Target, an HPt domain-containing protein from Saprospiraceae: MEPSIDLTYIRRMAYMDDLLMVELLQNWVFDVNERIIFMEQAIQNNKSHHFFKIIHEIKTSFLIIGSGHGLKYCEFLMLNLSNGETLTHQDILKLKDIYTEIVQTIAIQKLNLKLI

Starting nanobody, numbered sequentially along the chain: QVQLQESGGGLVQAGGSLRLSCAASGTTFSNPFMGWYRQAPGKEREFVATILPFGVTDYADSVKGRFTISRDNAKNTVYLQMNSLKPEDTAVYYCAVRIRDSRTTGTFYSYWGQGTQVTVSS

In silico complex, binder last:
């Protein structure tokens, strides 16, 4: 299995500061969680005009965390939307699976203990 | 104003079970960082369990397999089911949440409940 993430970019953004690194990772977890929830609500409420923008934002988040798997999946969804297809609940479940694997890999408990 | 209220503590014999509850008010229950901590007399506060987005959970090694964290978003409540309790589990248990300030990018604040005493007798 390939590593699920590459933290090189975030580490550079943090100027190699461990505390700033933890805060950037916590913000990443919070931001992607909010975007996935907003996506779920958009599907439930038939607001398809939001789909492309939300997926593009999630794609950018996967790029920042260095998730090749997440990036490729978002590109797949964006291509389907461009071809007139829609988003389904199964598509969201796959996004959640990719996201939760990254969250587990970050081991946020270990990085976060001093901030609580 | 965010407020957390723990309940469900008490005295129980070793091998017994307790279920702690933490009711949250003053915030929506969509926060991705909620957890339980504990502090025994004369010791530093330690991590017990956390619940993260979409059902991801994590536990301190000392409680893994015995404790289960869960939440009910409709009731704004987080739970800690504690089974197979040991005298070493005796502590004040605190519920905590981290909330990102909407006015400042990237700043989180921690909020704590008052604590609930759990005492496990041998």
């Amino acid at each position: 299995m390939e590593p699920s993430i590459d933290l090189t970019y975030i580490r550079r953004m943090a100027y190699m500061d461990d505390l700033l690194m933890v805060e950037l990772l916590q913000n990443w977890v919070f931001d992607v969680n909010e975007r996935i929830i907003f996506m779920e609500q958009a599907i439930q409420n038939n607001k398809s005009h939001h789909f492309f923008k939300i997926i593009h934002e999630i794609k950018t988040s996967f790029l920042i965390i260095g998730s090749g798997h997440g990036l490729k999946y978002c590109e797949f969804l964006m291509l389907n939307l461009s071809n007139g297809e829609t988003l389904t609940h199964q598509d969201i479940l796959k996004l959640k699976d990719i996201y939760t694997e990254i969250v587990q890999t970050i081991a946020i408990q270990k990085l976060n203990l001093k901030l609580i | 104003q965010v407020q957390l209220q723990e309940s469900g503590g008490g005295l129980v014999q070793a091998g017994g079970s307790l279920r702690l509850s933490c009711a949250a008010s003053g915030t929506t229950f969509s926060n991705p960082f909620m957890g339980w901590y504990r502090q025994a007399p004369g010791k530093e506060r330690e991590f017990v369990a956390t619940i993260l987005p979409f059902g991801v959970t994590d536990y301190a090694d000392s409680v893994k397999g015995r404790f289960t964290i869960s939440r009910d978003n409709a009731k704004n409540t987080v739970y800690l089911q504690m089974n197979s309790l040991k005298p070493e589990d005796t502590a004040v248990y605190y519920c905590a949440v981290r909330i990102r300030d909407s006015r400042t990018t990237g700043t989180f604040y921690s909020y704590w409940g008052q604590g609930t005493q759990v005492t496990v007798s041998s």

Binding was never measured here; every structure and outcome below is a computed prediction.

## Trial 1: N31R, I99A, R103L, T104G

We begin with N31R in CDR1, combined with I99A, R103L and T104G in CDR3. The set hurt predicted binding badly, and the model could no longer place the binder with confidence. Asn31 had only grazed the target's Phe30, and the CDR3 residues had no steady contact, so lost contacts hardly explain it. A change in loop shape is possible, but no single mutation can be blamed.

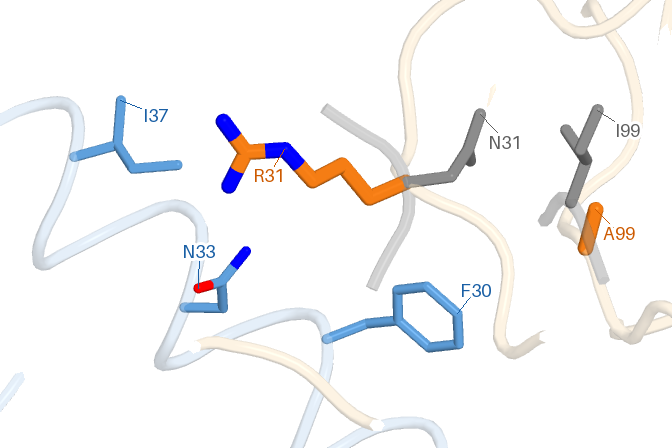
N31R and I99A near target Phe30, Asn33 and Ile37, with old side chains gray, new ones orange and target residues blue. Dashes in these pictures mark polar contacts in a single prediction; the text goes by what most predictions agree on, which may be fewer bonds.

## Trial 2: P32S

In this model, P32S appeared to leave the binder much worse at binding. Pro32, in CDR1, had rested against the target's Phe30, whereas the serine variant had no reliable docking position. Proline offers a nonpolar ring and restrains the backbone, and the starting design may have depended on either property.

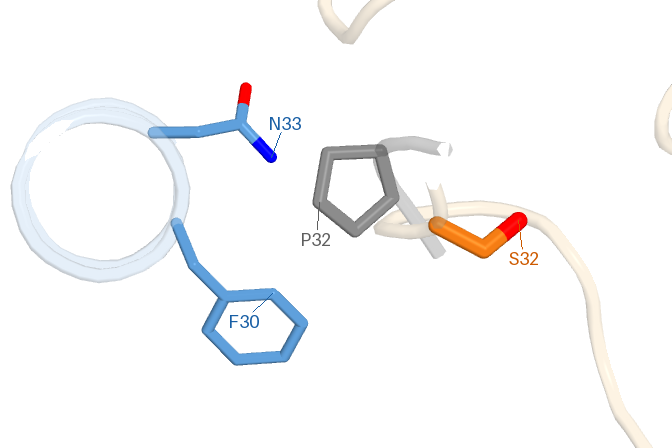
P32S beside target Phe30 and Asn33.

## Trial 3: R98E

The R98E variant looked like a far poorer binder than the incumbent in the prediction. Arg98, in CDR3, had lain against Leu115 and Ile116 at the target's C-terminus; with glutamate, no convincing complex emerged. Arginine has a long aliphatic stem to offer such residues, while glutamate would bring a negative charge toward them on a shorter one.

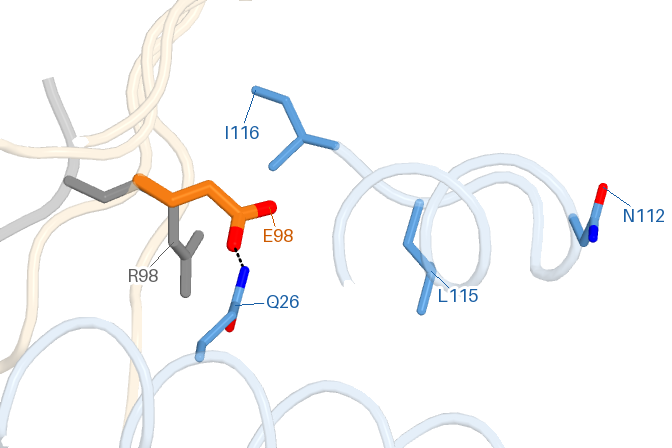
R98E with target Gln26, Asn112, Leu115 and Ile116.

## Trial 4: Y59M

Following Y59M, the binder was expected to hold the target less tightly. Neither tyrosine nor methionine at this CDR2 position made steady contact, but over in CDR1, Pro32 lost its packing on the target's Phe30. The effect was presumably indirect, perhaps because the tyrosine ring helped support the nanobody's own structure.

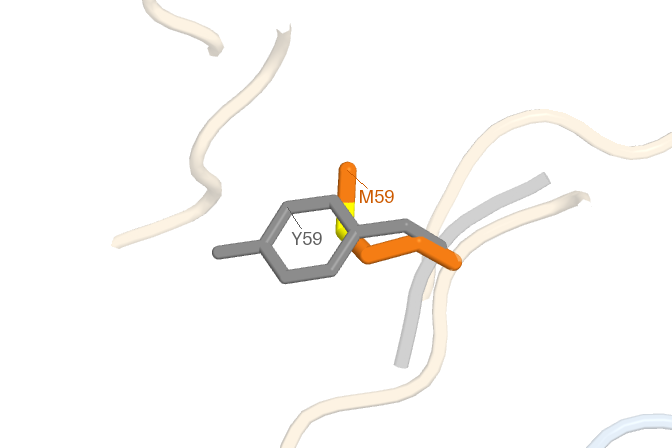
Y59M, with no target residue close enough to draw.

## Trial 5: F33H, F54I, R100L, S110I

Checked in silico, F33H, F54I, R100L and S110I together looked like a major downgrade, with no dependable binding mode. In CDR1, Phe33 had covered target Gln26, Val29 and Phe30. In CDR2, Phe54 had sat among target Asn33, Ile36, Ile37, Lys96, Tyr99 and Thr100. In CDR3, Ser110 had merely brushed the target's Ile116, but Arg100 had packed on its Phe30, hydrogen-bonded to Asn27 and formed salt bridges with Asp31 and Glu34. Leucine cannot supply those polar interactions, which makes R100L a suspect, though it was not isolated.

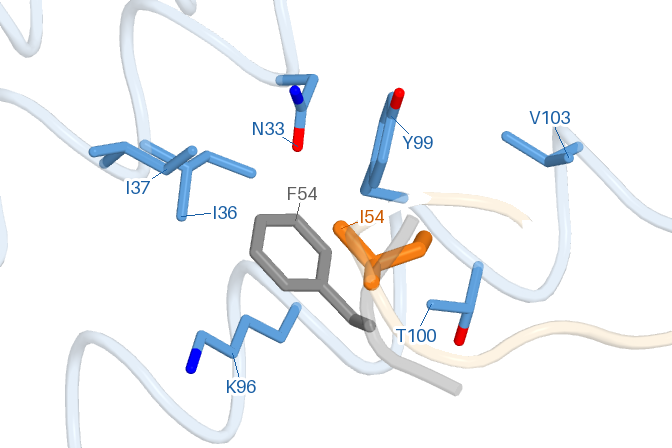
F54I, overlaid on the incumbent's pose, among target Asn33, Ile36, Ile37, Lys96, Tyr99 and Thr100.

## Trial 6: P53L, D58L, Y59V, G106S

Consider P53L, D58L and Y59V in CDR2, with G106S in CDR3. They sharply reduced predicted binding and left the docking uncertain. Pro53 had nestled against target Val29, Asn33 and Tyr99, and the backbone of Gly106 had hydrogen-bonded to target Asn27; Asp58 and Tyr59 had no steady contact. Proline and glycine both have unusual backbone preferences, so replacing them could have reshaped the loops.

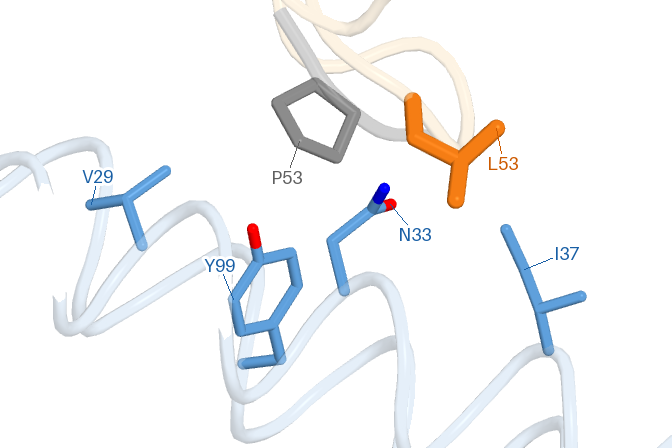
P53L with target Val29, Asn33, Ile37 and Tyr99.

## Trial 7: F33L

F33L appeared to make the modelled binder worse at engaging the target. The CDR1 phenylalanine had spread across target Gln26, Val29 and Phe30, and with leucine the model could not settle on a complex. Leucine is also hydrophobic, so greasiness alone was evidently insufficient here; shape probably mattered too.

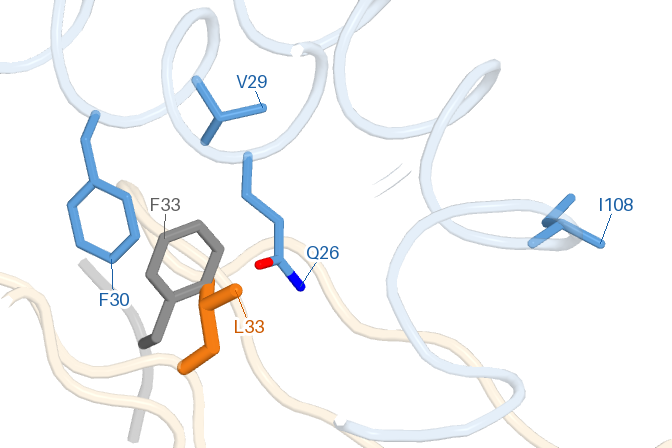
F33L facing target Gln26, Val29 and Phe30.

## Trial 8: R98W

The R98W variant was predicted to be neither better nor worse than the incumbent, and was not kept. Tryptophan packed on the target's Asn112 in place of Leu115 and Ile116. Elsewhere, binder Leu52 reached target Gln104, while binder Tyr37 and Asp58 hydrogen-bonded to target Gln109, the former to its backbone. These contacts brought no net gain. Position 98 thus seemed not to require a positive charge, and glutamate may have suffered from its negative charge or smaller nonpolar surface.

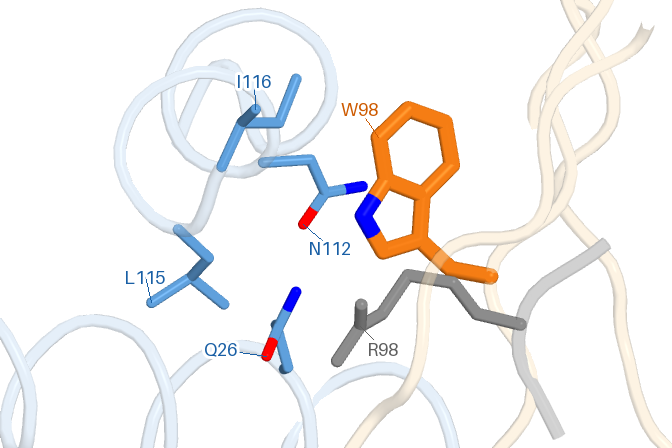
R98W with target Gln26, Asn112, Leu115 and Ile116.

## Trial 9: F33I, L52F, S102R, F108L

With F33I, L52F, S102R and F108L, the binder was predicted to bind more tightly, and this became the incumbent. In CDR1, Ile33 kept target Gln26 and Phe30 but gave up Val29. In CDR2, Phe52 packed on target Val103, as leucine had. In CDR3, Leu108 retained target Gln26, Asn27 and Phe30, while position 102 still made no steady contact.

The whole binder also shifted. Its Asn31 now packed on and hydrogen-bonded to target Asn33, and its Val56 reached target Val103. Meanwhile, binder Pro32, Pro53 and Phe54 drew away from target Phe30, Tyr99 and Thr100, respectively. Resizing several hydrophobic side chains may have allowed a better seating, but the credit belongs to the set.

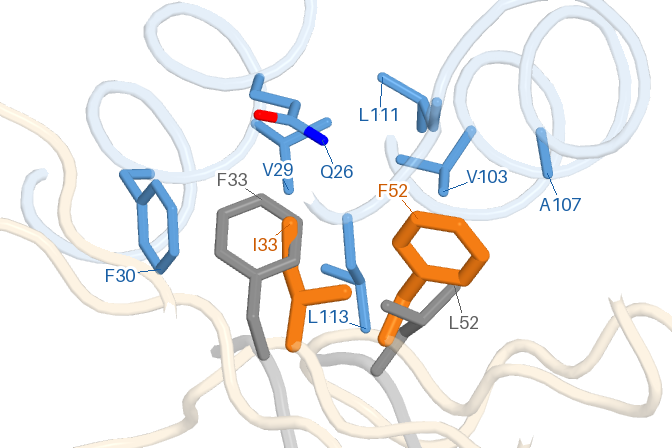
F33I and L52F with target Gln26, Val29, Phe30, Val103, Ala107 and Leu111.

## Trial 10: V56N

Run through the model, V56N looked like a downgrade. Val56, in CDR2, had packed on Thr100, Val103 and Gln104 along a target helix, and asparagine held on to Val103 alone. The two side chains are similar in size, but a polar amide is probably a poor substitute for methyl groups on this surface.

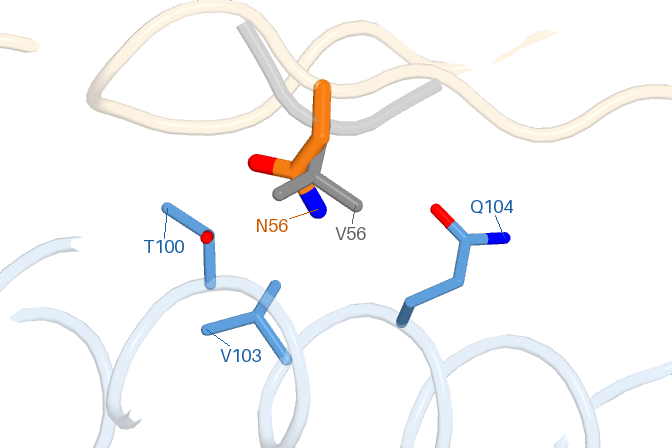
V56N against target Thr100, Val103 and Gln104.

## Trial 11: P53I

Now take P53I, which cost a great deal of predicted binding. Proline had touched target Val29 and Asn33, whereas isoleucine touched only Asn33, and the neighboring binder residue, Phe54, lost its own contact with Asn33. That knock-on effect suggests the proline ring was shaping the CDR2 turn as well as packing.

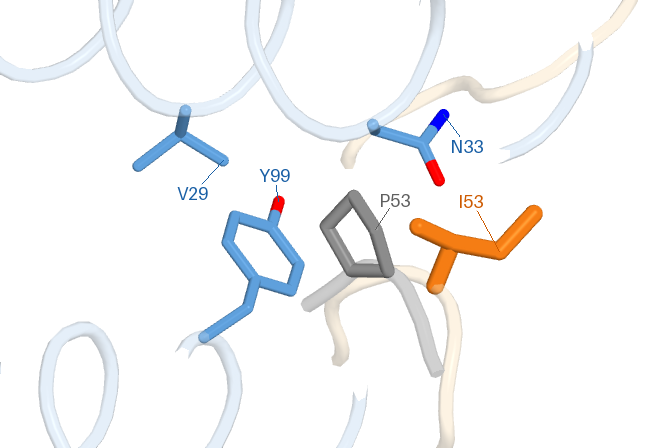
P53I with target Val29, Asn33 and Tyr99.

## Trial 12: S110Y

In the model, S110Y seemed to leave the binder far less able to bind. The CDR3 serine had skimmed target Leu115 and Ile116; tyrosine instead made only a glancing contact with Gln26. Binder Phe54 regained target Thr100, but the backbone hydrogen bond from binder Gly106 to target Asn27 disappeared. The bulky ring may have displaced CDR3 while finding little to pack against.

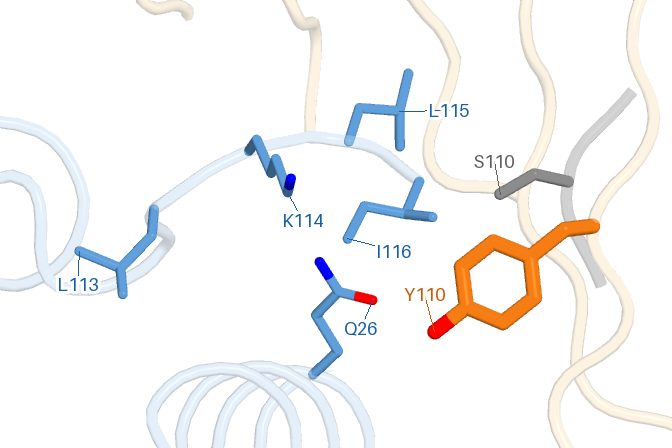
S110Y with target Gln26, Leu113, Leu115 and Ile116.

## Trial 13: V56M

By prediction, the V56M variant looked much weaker than the incumbent. Valine's packing on target Thr100, Val103 and Gln104 gave way to a complex the model could not resolve confidently. Methionine is nonpolar but long and flexible. Taken with the asparagine result, this suggests that the site favors a side chain that is both compact and hydrophobic.

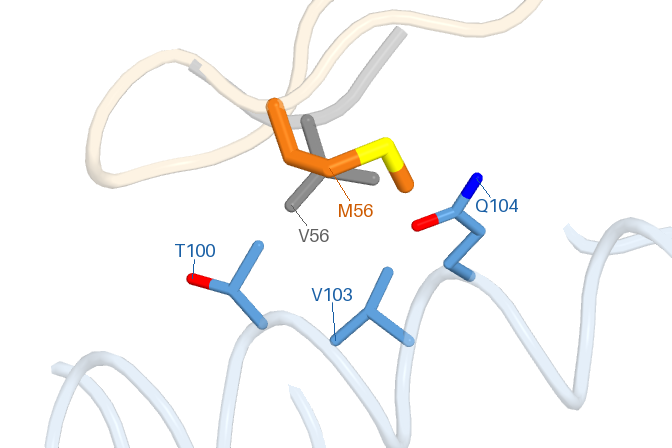
V56M against target Thr100, Val103 and Gln104.

## Trial 14: S30H, V56Q, D58K, T105W

After S30H, V56Q, D58K and T105W, the binder was expected to bind far less tightly, and its placement became unreliable. Ser30, in CDR1, had grazed target Asn33; Asp58, in CDR2, had packed on target Ala107; and Thr105, in CDR3, had no steady partner. Replacing Val56 with a longer, polar glutamine fits the earlier losses at that position, although any of the other mutations could have contributed.

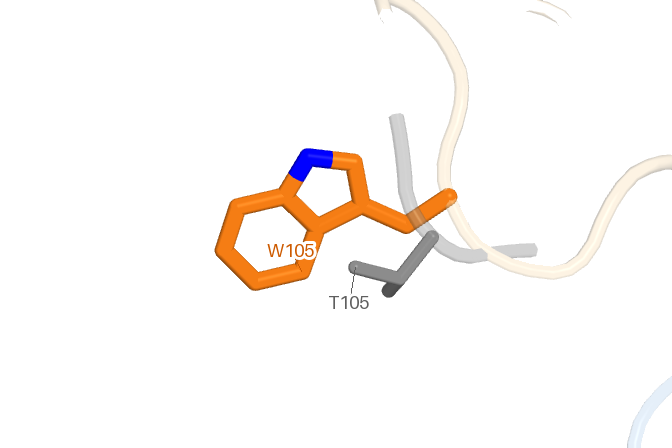
T105W, overlaid on the incumbent's pose, with no target residue near enough to draw.

## Trial 15: G35A, F52L, F54I, R100L

Tested computationally, G35A, F52L, F54I and R100L amounted to a steep downgrade, without a credible docked structure. Gly35, in CDR1, had no steady contact. Phe52 had packed on target Val103, and Phe54 on target Asn33, Ile36, Lys96 and Tyr99. Arg100 had again been tied to target Asn27, Asp31 and Glu34. F54I and R100L also occurred together in trial 5, so their effects could not be separated.

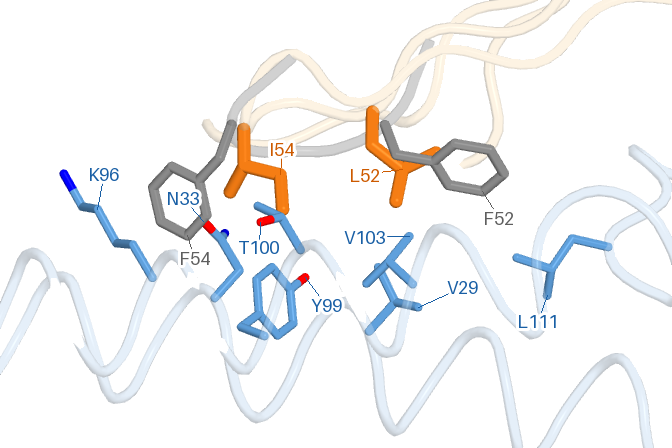
F54I and F52L, overlaid on the incumbent's pose, with target Asn33, Lys96, Tyr99, Thr100 and Val103.

## Trial 16: I33N

Turning to I33N, the mutation severely impaired predicted binding. Isoleucine had packed on target Gln26 and Phe30, while asparagine only brushed Val29, Phe30 and Leu115. Binder Phe54 traded target Asn33 for Thr100, and hydrogen bonds were lost from binder Asn31 to target Asn33 and from binder Arg100 to target Asn27. A well-fitted hydrophobe at position 33 seems to hold the surrounding polar contacts in register.

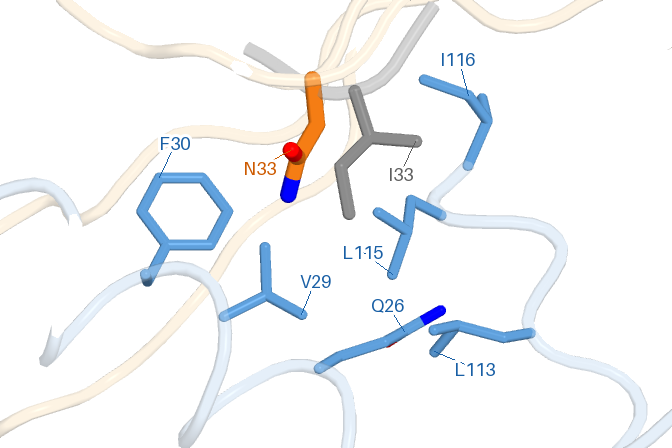
I33N with target Gln26, Val29, Phe30 and Leu115.

## Trial 17: F54L

In this model, F54L appeared to make the binder better at binding, and it was carried forward. Leucine kept target Lys96 and Tyr99, picked up Thr100, and let go of Asn33 and Ile36. Binder Asn31 also lost its hydrogen bond to target Asn33. The contacts do not fully account for the gain, but the smaller side chain may have sat more comfortably against the helix bearing Tyr99. Isoleucine had been tried here only alongside other mutations, so it offers no clean comparison.

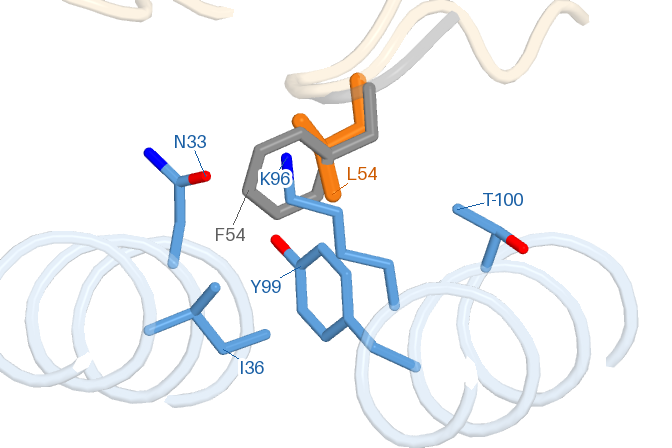
F54L among target Asn33, Ile36, Lys96, Tyr99 and Thr100.

## Trial 18: N31A

The N31A variant looked about equal to the incumbent in predicted binding, and was not adopted. Asparagine had packed on target Asn33, whereas alanine only skimmed Phe30 and Asn33. With its hydrogen bond already gone, the CDR1 amide was probably contributing little in this design.

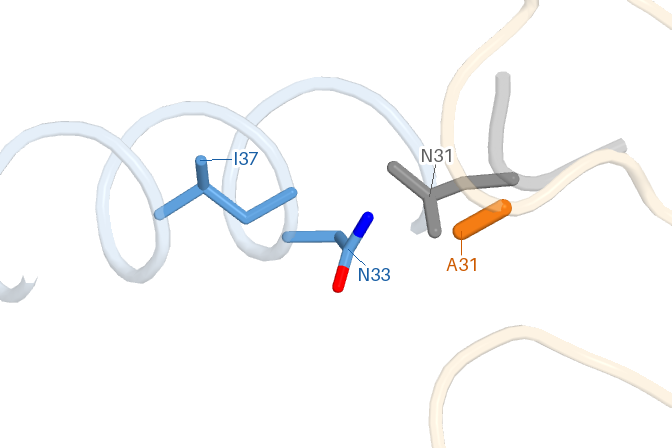
N31A near target Asn33 and Ile37.

## Trial 19: P32S

Following P32S, this binder was predicted to bind more tightly, and it replaced the incumbent. Proline and serine alike only grazed target Phe30, and the gains came next door. The backbone of binder Ser30 hydrogen-bonded to target Asn33, while binder Asn31 packed on Phe30 and recovered its hydrogen bond to Asn33.

The same mutation had been very damaging in trial 2, when Pro32 still packed on Phe30. With that contact largely gone, removing the ring may have cost little and freed CDR1 to approach the target.

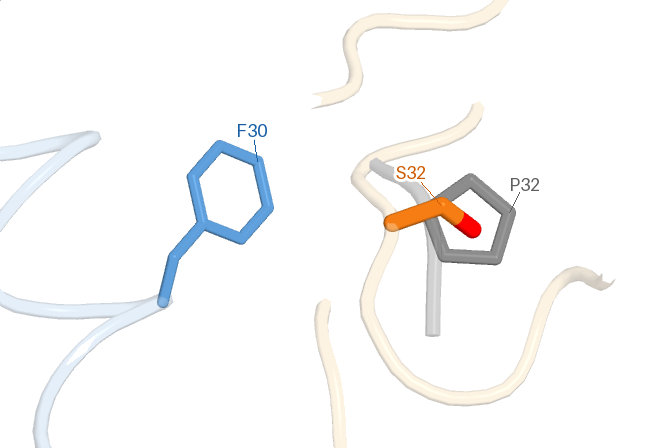
P32S beside target Phe30.

## What the target wants

The best design carried P32S, F33I, L52F, F54L, S102R and F108L. It had a confidently modelled interface and was predicted to bind far better than the starting nanobody.

Its sequence: QVQLQESGGGLVQAGGSLRLSCAASGTTFSNSIMGWYRQAPGKEREFVATIFPLGVTDYADSVKGRFTISRDNAKNTVYLQMNSLKPEDTAVYYCAVRIRDRRTTGTLYSYWGQGTQVTVSS

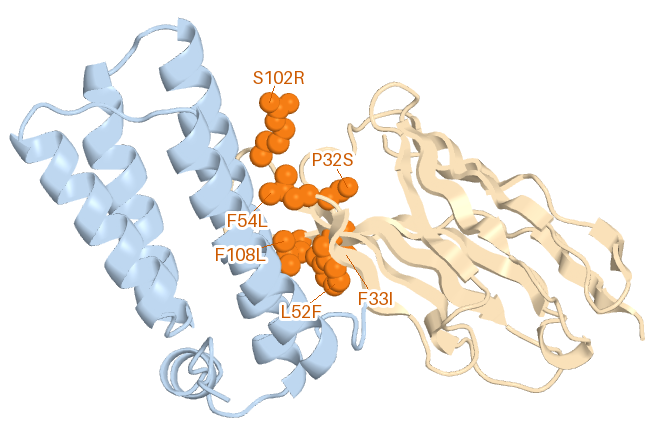
The final complex, with the target pale blue, the binder pale orange and side chains that differ from the start as orange spheres.

The predictions favor well-fitted hydrophobic side chains on two helical patches. Binder Ile33 and Leu108 covered the first, around target Gln26 and Phe30, with Pro53 alongside on Val29 and Asn33. CDR2 covered the second, with Leu54 on target Lys96, Tyr99 and Thr100, Val56 on Thr100, Val103 and Gln104, and Phe52 on Val103, Ala107 and Leu111. Framework Phe47 and Trp112 reached the target's tail at Asn112 and Ile116.

Around that core, the favored design offered polar partners. Binder Arg100 paired with target Asp31 and Glu34 and hydrogen-bonded to Asn27, although it was never mutated alone. Binder Arg98 ended up forming a salt bridge with target Glu23 and a hydrogen bond to Gln26, while binder Ser30 and Asn31 hydrogen-bonded to target Asn33.

On the binder, the predictions argue against asparagine at 33, a polar or long side chain at 56, glutamate at 98, a bulky ring at 110, and replacing Pro53 or Tyr59. Shape and context also mattered: leucine at 33 was disfavored in the starting design despite being hydrophobic, and serine at 32 was favored only after the surrounding interface had changed.